The target is a DUF721 domain-containing protein from the Parcubacteria group: MSWQSLKEIADNSLEQKGIKLKIKESLVIEQANDIIGNFFGADARSKSRAIYLKDGELIIAVLCRDLYVEIESQQGQFIRILNNRFSDIVVYRLKFLG

The starting binder is an antibody Fv, with each chain numbered sequentially: VH: QVQLQESGAEVMKPGASVKISCKATGYSITTYGLEWMKQRPGGGLEYIGEIFLALDTIYYNEKFKGKATFTADTSSNTAYMQLSSLTSEDSAVYYCARPYPPGYYWGQGTTLTVSS VL: DIELTQSPATLSVTPGDSVSLSCRASQSVHDTLHWYQQKSHEPPRLLIKYADELESGIPSRFSGSGSGTDFTLSINSVETEDFGMYFCGQDLKQPITFGGGTKLEIK

Computed backbone of the complex, before any changes:
């Protein structure tokens, strides 16, 4: 069974269930971590990580204060890029742990 | 201080193309996205799209795909918007803006008049 | 696209009056709604960001409130320099959209 076949089965069977929501949340977190690396640099990717998404709030762990300040100051740009990748409002706010 | 300086007013014939420039000072256009806006007589603002040089991506509002093309020259810190196949509907003031939020800083505007 | 509907289209007031301008979004934008002022022959100027955050250099007689779909810009004791156009705008979802504007004019 191919990867594409498994993906299609999962999409069809999970459409109306909370499992589809959790898969979408995982994809949002993955894209957020990609943006961290591409936008703030590879070094930032090793010092911060999007962890989970709850009620449109994306939780990011950040290991250093300078990076926290940088990501927070660019929050609007981060959210706009992320939501555009999904053509939807998937995040409206960042929250930070650390 | 951040400043956005646009090119001067243009009078063009239908069917022509025009290229509007937006020179940024006080920051690098590789650090922030740059937005383009249209305002027709009567005041309505329309978002044309934006360029994100840091992520090598461009977003065009669906209404302006095929009409507007964005480019930039990082060595001169200048963004450009080309409007093609001009019609009277393209007569407007065009703004470049540095976002976050939208239009945090605005260029002075470029008035485009398309007349037969 | 998220539509922003501003009301009223025109407000005629005397300096010293206090006024409220409304902006309604066709779907929730949470607090990602901004207010702009535009005087004749000038680019717009940001007044309020994120529904209620007054931008640096803007007089304290301006204030914003609301979240979700209903937002208000208030001007306490209008001054003659406040006459002009007022727009709301959202950037939570592409494309960015603006309201049609409210014209504040002298009575």
């Amino acid at each position: 069974m191919s990867w594409q076949s498994l993906k299609e089965i999962a999409d069809n069977s999970l459409e109306q269930k909370g499992i589809k929501l959790k898969i979408k949340e995982s994809l949002v977190i993955e894209q957020a971590n990609d943006i961290i690396g591409n936008f703030f640099g590879a070094d930032a990717r090793s010092k911060s990580r999007a962890i989970y998404l709850k009620d449109g709030e994306l939780i990011i762990a950040v290991l250093c204060r300078d990076l926290y300040v940088e990501i927070e100051s660019q929050q609007g740009q981060f959210i706009r890029i992320l939501n555009n990748r999904f053509s939807d409002i998937v995040v409206y706010r960042l929250k930070f742990l650390g | 201080q951040v400043q956005l300086q646009e090119s001067g007013a243009e009078v063009m014939k239908p069917g022509a193309s025009v290229k509007i420039s937006c020179k940024a000072t006080g920051y690098s256009i590789t650090t922030y996205g740059l937005e383009w806006m249209k305002q027709r007589p009567g005041g309505g603002l329309e978002y044309i799209g934006e360029i994100f040089l840091a992520l090598d991506t461009i977003y065009y509002n669906e209404k302006f795909k095929g009409k507007a093309t964005f480019t930039a020259d990082t060595s001169s810190n200048t963004a450009y918007m080309q409007l093609s196949s001009l019609t009277s509907e393209d007569s407007a003031v065009y703004y470049c803006a540095r976002p976050y939020p939208p239009g945090y800083y605005w260029g002075q505007g470029t008035t485009l008049t398309v007349s037969s | 696209d998220i539509e922003l509907t501003q009301s009223p289209a025109t407000l005629s007031v005397t300096p010293g009056d206090s006024v409220s301008l409304s902006c309604r979004a066709s779907q929730s934008v949470h607090d990602t709604l901004h207010w702009y002022q535009q005087k004749s022959h000038e680019p717009p100027r940001l007044l309020i960001k994120y529904a209620d955050e007054l931008e640096s250099g803007i007089p304290s007689r301006f204030s914003g409130s609301g979240s979700g779909t209903d937002f208000t810009l208030s001007i306490n004791s209008v001054e003659t320099e406040d006459f002009g156009m007022y727009f709301c705008g959202q950037d939570l979802k592409q494309p960015i959209t603006f309201g049609g504007g409210t014209k504040l004019e002298i009575k």

The site is largely helical. The heavy chain meets target Phe39, Gln74, Gln77 and Ile81, the light chain reaches Ile89, Tyr92 and Arg93, and both touch Arg80. Every structure and outcome here is computed, not measured. Each mutant is compared with the parent, the best design so far.

Q: True or false: heavy Y32S with heavy L55H weakens predicted binding.

A: True, it weakens. Heavy Tyr32 packs on target Gln74, whereas the small serine makes no steady contact. In CDR-H2, His55 keeps target Phe39 and hydrogen-bonds to its backbone, but loses leucine's contacts with Asn38 and Ile81. Either loss of packing could be responsible.

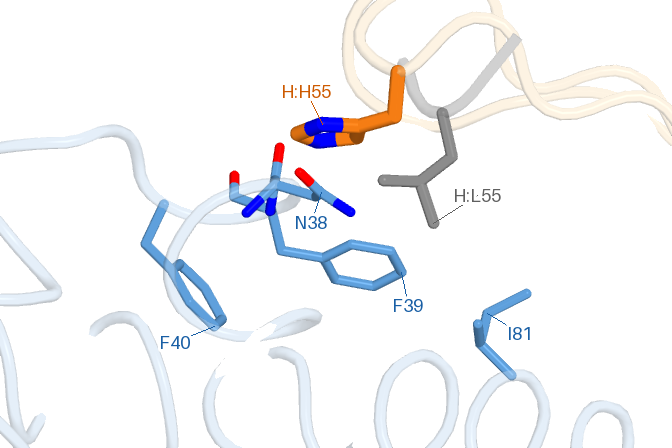
Heavy L55H beside target Asn38, Phe39 and Ile81, with the old side chain gray, the new one orange and the target blue. These views use one predicted model apiece and draw its polar contacts as dashes; only those that persist from model to model count as bonds in the text.

Q: Would you keep or drop the heavy Y32S, light H30V mutant?

A: Drop it; predicted binding suffers badly. The mutations remove rings that rest on target Gln74 and Tyr92, respectively. No reliable pose emerges, so the new contacts are unknown, though Y32S is common to both setbacks.

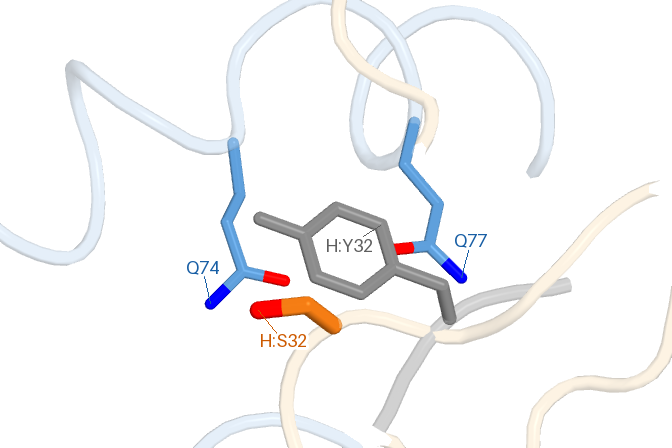
Heavy Y32S near target Gln74 and Gln77.

Q: Should heavy Y32D with light L92F bind worse than the parent?

A: Yes, far worse by prediction, with no trustworthy pose. Light Leu92 packs on target Ile89 and Tyr92, and its backbone hydrogen-bonds to Asn83. Phenylalanine may crowd that spot, or aspartate may be a poor substitute for the heavy chain's ring against target Gln74.

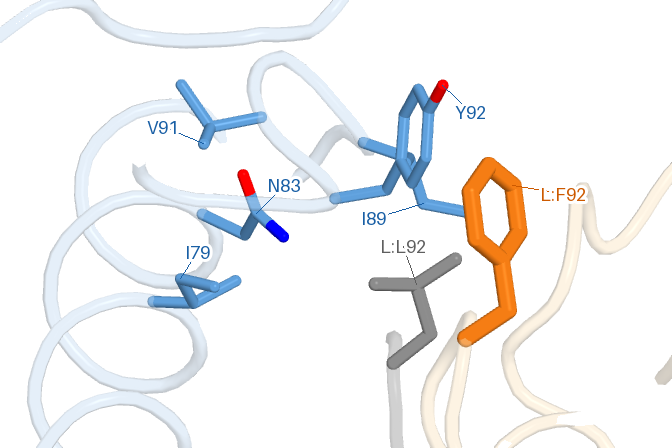
Light L92F among target Asn83, Ile89 and Tyr92.

Q: Does heavy T31D with heavy F52A reduce binding?

A: Yes, predicted binding falls sharply and the pose is uncertain. Heavy Thr31 only grazes the target, while Phe52 lies against target Gln77 and Ile81. Removing that ring seems the likelier cause, although the added charge is not tested alone.

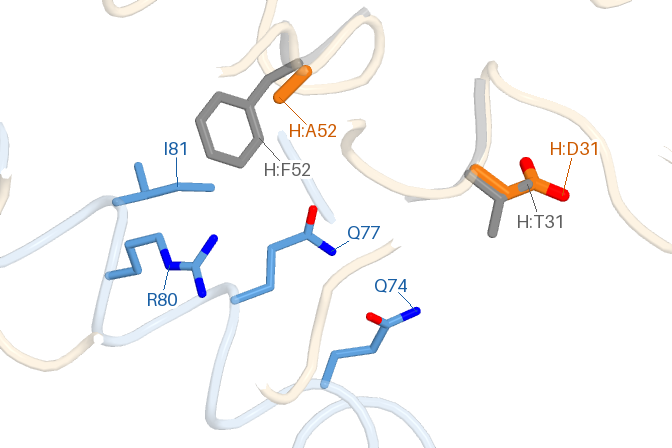
Heavy F52A and T31D near target Gln74, Gln77 and Ile81, with the mutant laid onto the parent's pose.

Q: If I introduce heavy P101N and P102R, does binding go down?

A: No, it is predicted to go up, and this becomes the parent. Both CDR-H3 prolines contribute little contact. Asn101 hydrogen-bonds to target Gln75 and pairs backbone to backbone with Ser73, while Arg102 packs on Gln75 and bonds to the Tyr92 backbone. Unlike proline, both offer hydrogen-bond donors, which plausibly helps. Light Thr32 and Tyr50 also gain hydrogen bonds, though light Asp91 loses its salt bridge to target Arg80.

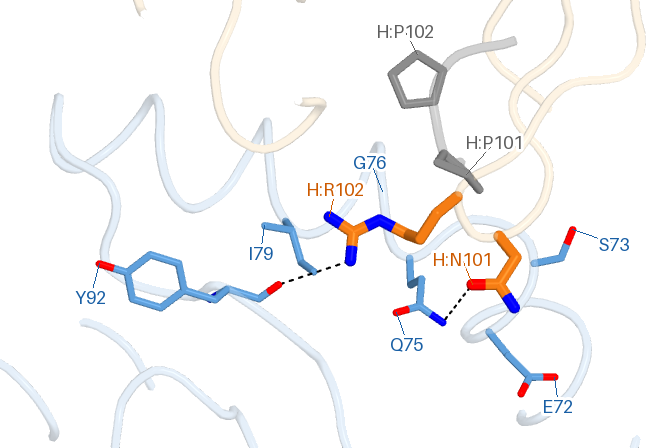
Heavy P101N and P102R near target Ser73, Gln75 and Tyr92, with the old binder laid onto the new pose.

Q: How does heavy R98W with light Y50F look for binding?

A: Unremarkable, with predicted binding about unchanged. Heavy Arg98 only brushes target Ser73, whereas tryptophan packs on Gln74. Light Phe50 still rests on target Arg93 but lacks the hydroxyl that bonds to Gln75. Gain and loss may cancel, and the parent stays.

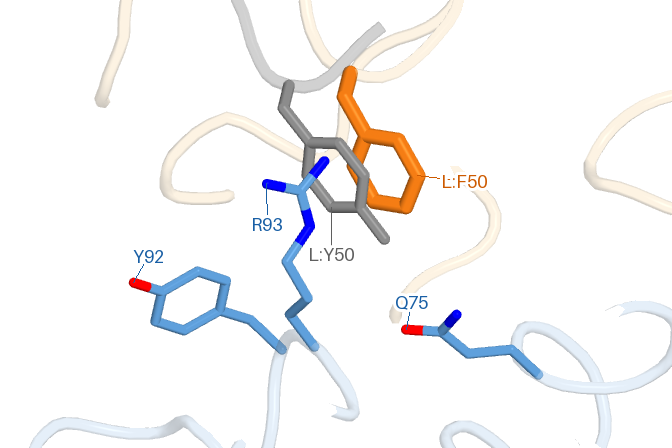
Light Y50F beside target Gln75 and Arg93.

Q: True or false: heavy L34S with light D91S makes a weaker binder.

A: True, it is predicted to be much weaker. Light Asp91 has a backbone hydrogen bond to target Arg80, which serine scarcely touches, and a negative charge near that arginine disappears. Heavy Leu34 hardly meets the target, so serine there may instead loosen the antibody's own core.

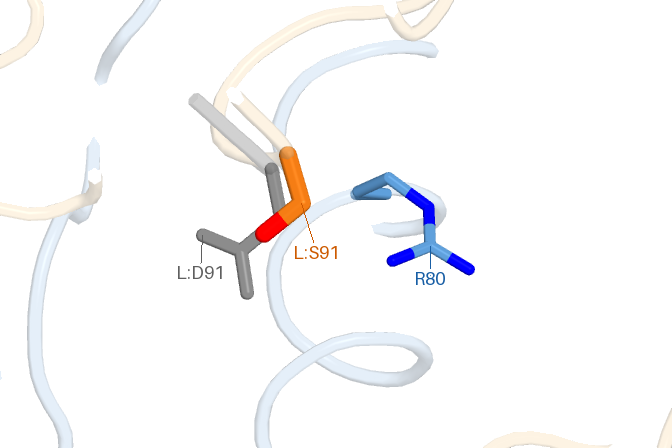
Light D91S beside target Arg80.

Q: Would you keep or drop light V29A with light I96L?

A: Either way; predicted binding barely shifts, so the parent stays. Light position 29 skims target Tyr92 before and after. In CDR-L3, leucine packs on target Arg80 as isoleucine does, consistent with their similar size and hydrophobicity.

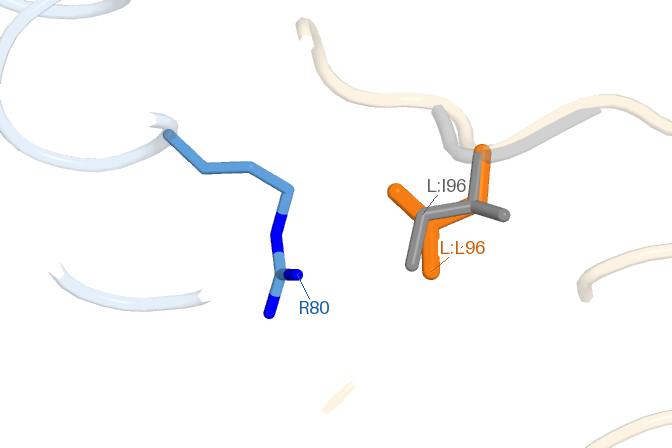
Light I96L beside target Arg80.

Q: Should heavy G33K with light Y50W bind worse than the parent?

A: Yes, the prediction is far worse, without a dependable pose. Heavy Gly33 sits near target Gln77, where lysine may not fit. Tryptophan at light 50 enlarges the ring on target Arg93 and removes the hydroxyl that bonds to Gln75. Phenylalanine also lacks that hydroxyl and is tolerated, so crowding at either position seems more likely.

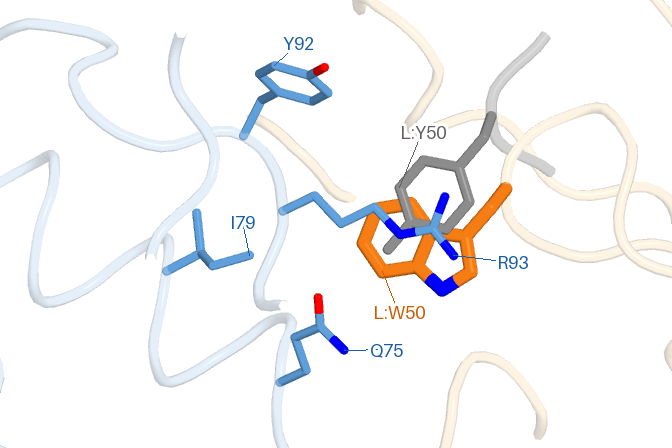
Light Y50W near target Gln75, Tyr92 and Arg93.

Q: Does light D31E with light I96M reduce binding?

A: No, predicted binding holds, and the parent stays. Light Asp31 only grazes target Arg93 in this parent, so little is lost when glutamate makes no steady contact. Methionine, another sizeable hydrophobic residue, keeps the packing on target Arg80.

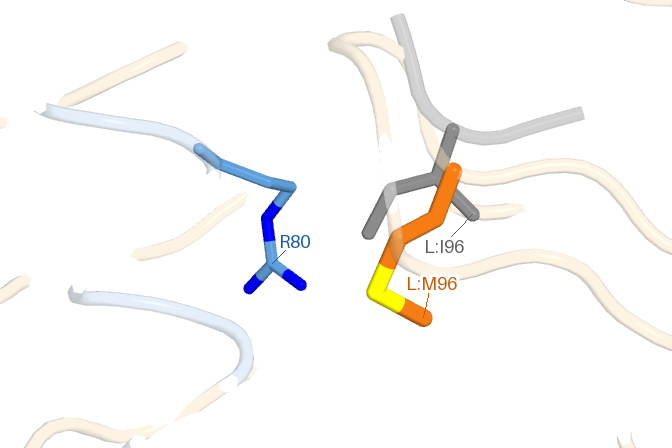
Light I96M beside target Arg80.

Q: If I introduce heavy L55N and light H30M, does binding go down?

A: Yes, it is predicted to drop. Heavy Asn55 keeps target Phe39 and Ile81 but loses Asn38, while light Met30 packs on target Tyr92 as histidine does. Hydrogen bonds to target Gln75, Asn83 and Tyr92 also vanish. Together with L55H, this suggests that polar residues suit the Phe39 and Ile81 patch poorly, though neither is tested alone.

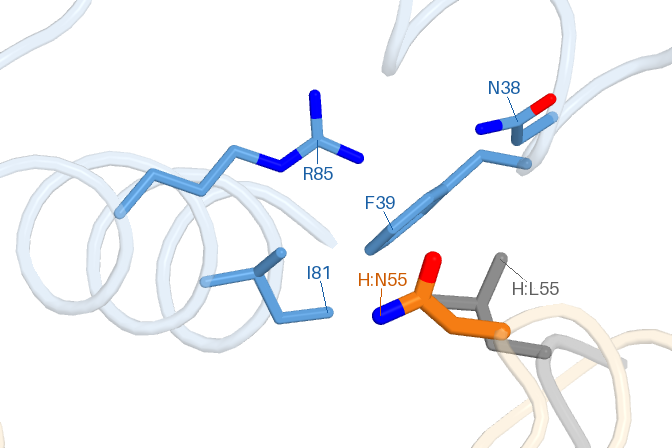
Heavy L55N near target Asn38, Phe39 and Ile81.

Q: How does heavy P99E with heavy Y100A look for binding?

A: Promising: predicted binding improves, giving a new parent. Heavy Pro99 packs on target Gln77, whereas glutamate lies along Ser73, Gln74 and Gly76 and hydrogen-bonds to the backbone of Gly76 and Gln77. A carboxylate suits exposed backbone NH groups. Ala100 gives up most of tyrosine's contact with target Ser73 but may make room, so the credit belongs to the pair.

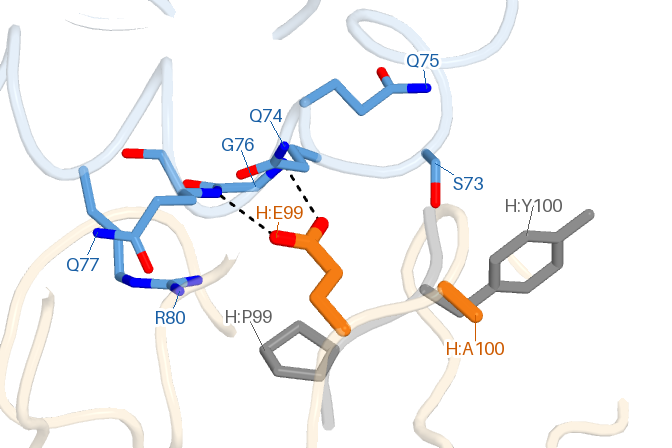
Heavy P99E and Y100A near target Ser73, Gln74, Gly76 and Gln77.

Q: True or false: light V29L with light T32A weakens binding.

A: False, predicted binding strengthens, and both mutations carry forward. Light Leu29 only brushes target Tyr92, as valine does, and Ala32 loses threonine's hydrogen bond to that residue's backbone. The contacts do not explain the gain.

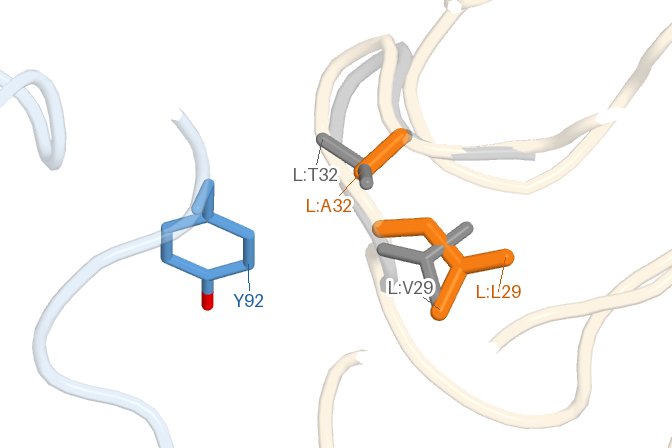
Light V29L and T32A beside target Tyr92.

Q: Would you keep or drop heavy E35P with heavy F52Y?

A: Either way; predicted binding stays level, so the parent remains. Proline removes the salt bridge from heavy Glu35 to target Arg80. Heavy Glu99 forms one instead, perhaps compensating, while giving up its bonds to the target backbone. Heavy Tyr52 keeps target Ile81 but loses phenylalanine's packing on Phe39 and Gln77.

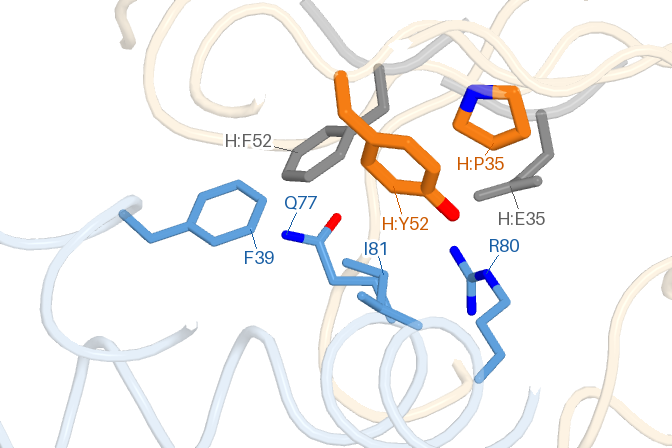
Heavy E35P and F52Y near target Phe39, Gln77, Arg80 and Ile81.

Q: Should light L29Y with light I96T bind worse than the parent?

A: Yes, it is expected to bind worse. Light Tyr29 gains packing on target Ile89, but Thr96 no longer holds Arg80, and CDR-H3 loses packing on Gln74, Gln75 and Gly76. Since leucine and methionine preserve the Arg80 contact, threonine may be too small and polar, though the bulky tyrosine could also contribute.

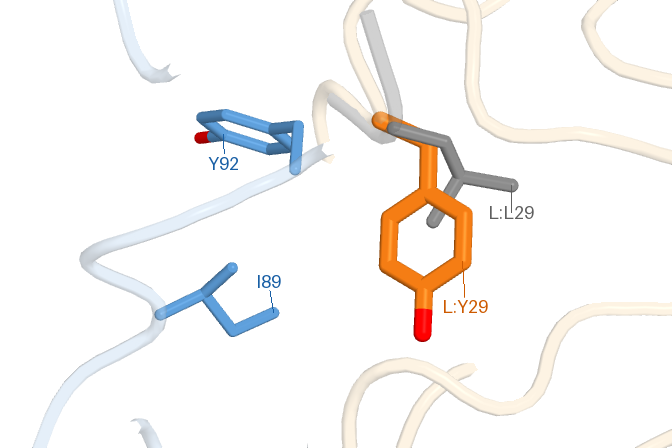
Light L29Y near target Ile89 and Tyr92.

The best design carries heavy P99E, Y100A, P101N and P102R with light V29L and T32A. It has a confidently modelled interface and is predicted to bind far better than the start: VH: QVQLQESGAEVMKPGASVKISCKATGYSITTYGLEWMKQRPGGGLEYIGEIFLALDTIYYNEKFKGKATFTADTSSNTAYMQLSSLTSEDSAVYYCAREANRGYYWGQGTTLTVSS VL: DIELTQSPATLSVTPGDSVSLSCRASQSLHDALHWYQQKSHEPPRLLIKYADELESGIPSRFSGSGSGTDFTLSINSVETEDFGMYFCGQDLKQPITFGGGTKLEIK

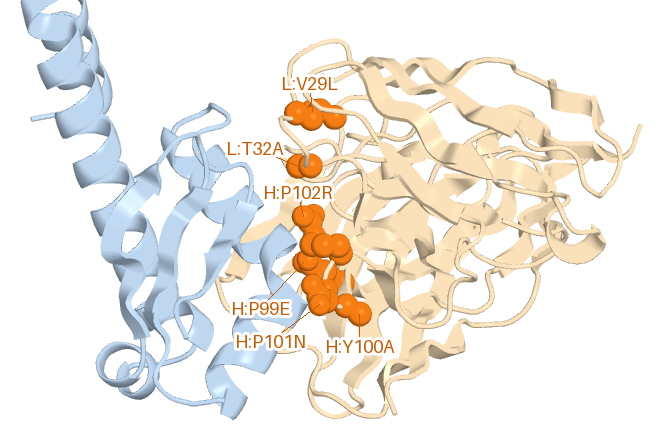
The final complex, with the target pale blue, the binder pale orange and the mutated side chains as orange spheres.

For this target, the predictions favor a polar CDR-H3, with heavy Glu99, Asn101 and Arg102 lying along target Glu72 to Gln77 and bonding to its backbone. They favor acidic residues around target Arg80 (heavy Glu35 and Glu50, light Asp91), with isoleucine, leucine or methionine at light 96. Aromatic rings at heavy 32 and 52 and leucine at heavy 55 cover target Gln74, Gln77 and Ile81. Light His30 and Leu92 cover target Tyr92 and Ile89, while light Tyr50, Asp31 and Glu53 meet Arg93. Leucine at light 29 with alanine at light 32 is also favored, for unclear reasons.

Because mutations come in pairs, the cautions are inferences. The predictions argue against shrinking heavy 32 or 52, putting polar residues at heavy 55 or light 96, placing serine at heavy 34 or light 91, and adding bulk at heavy 33, light 50 or light 92.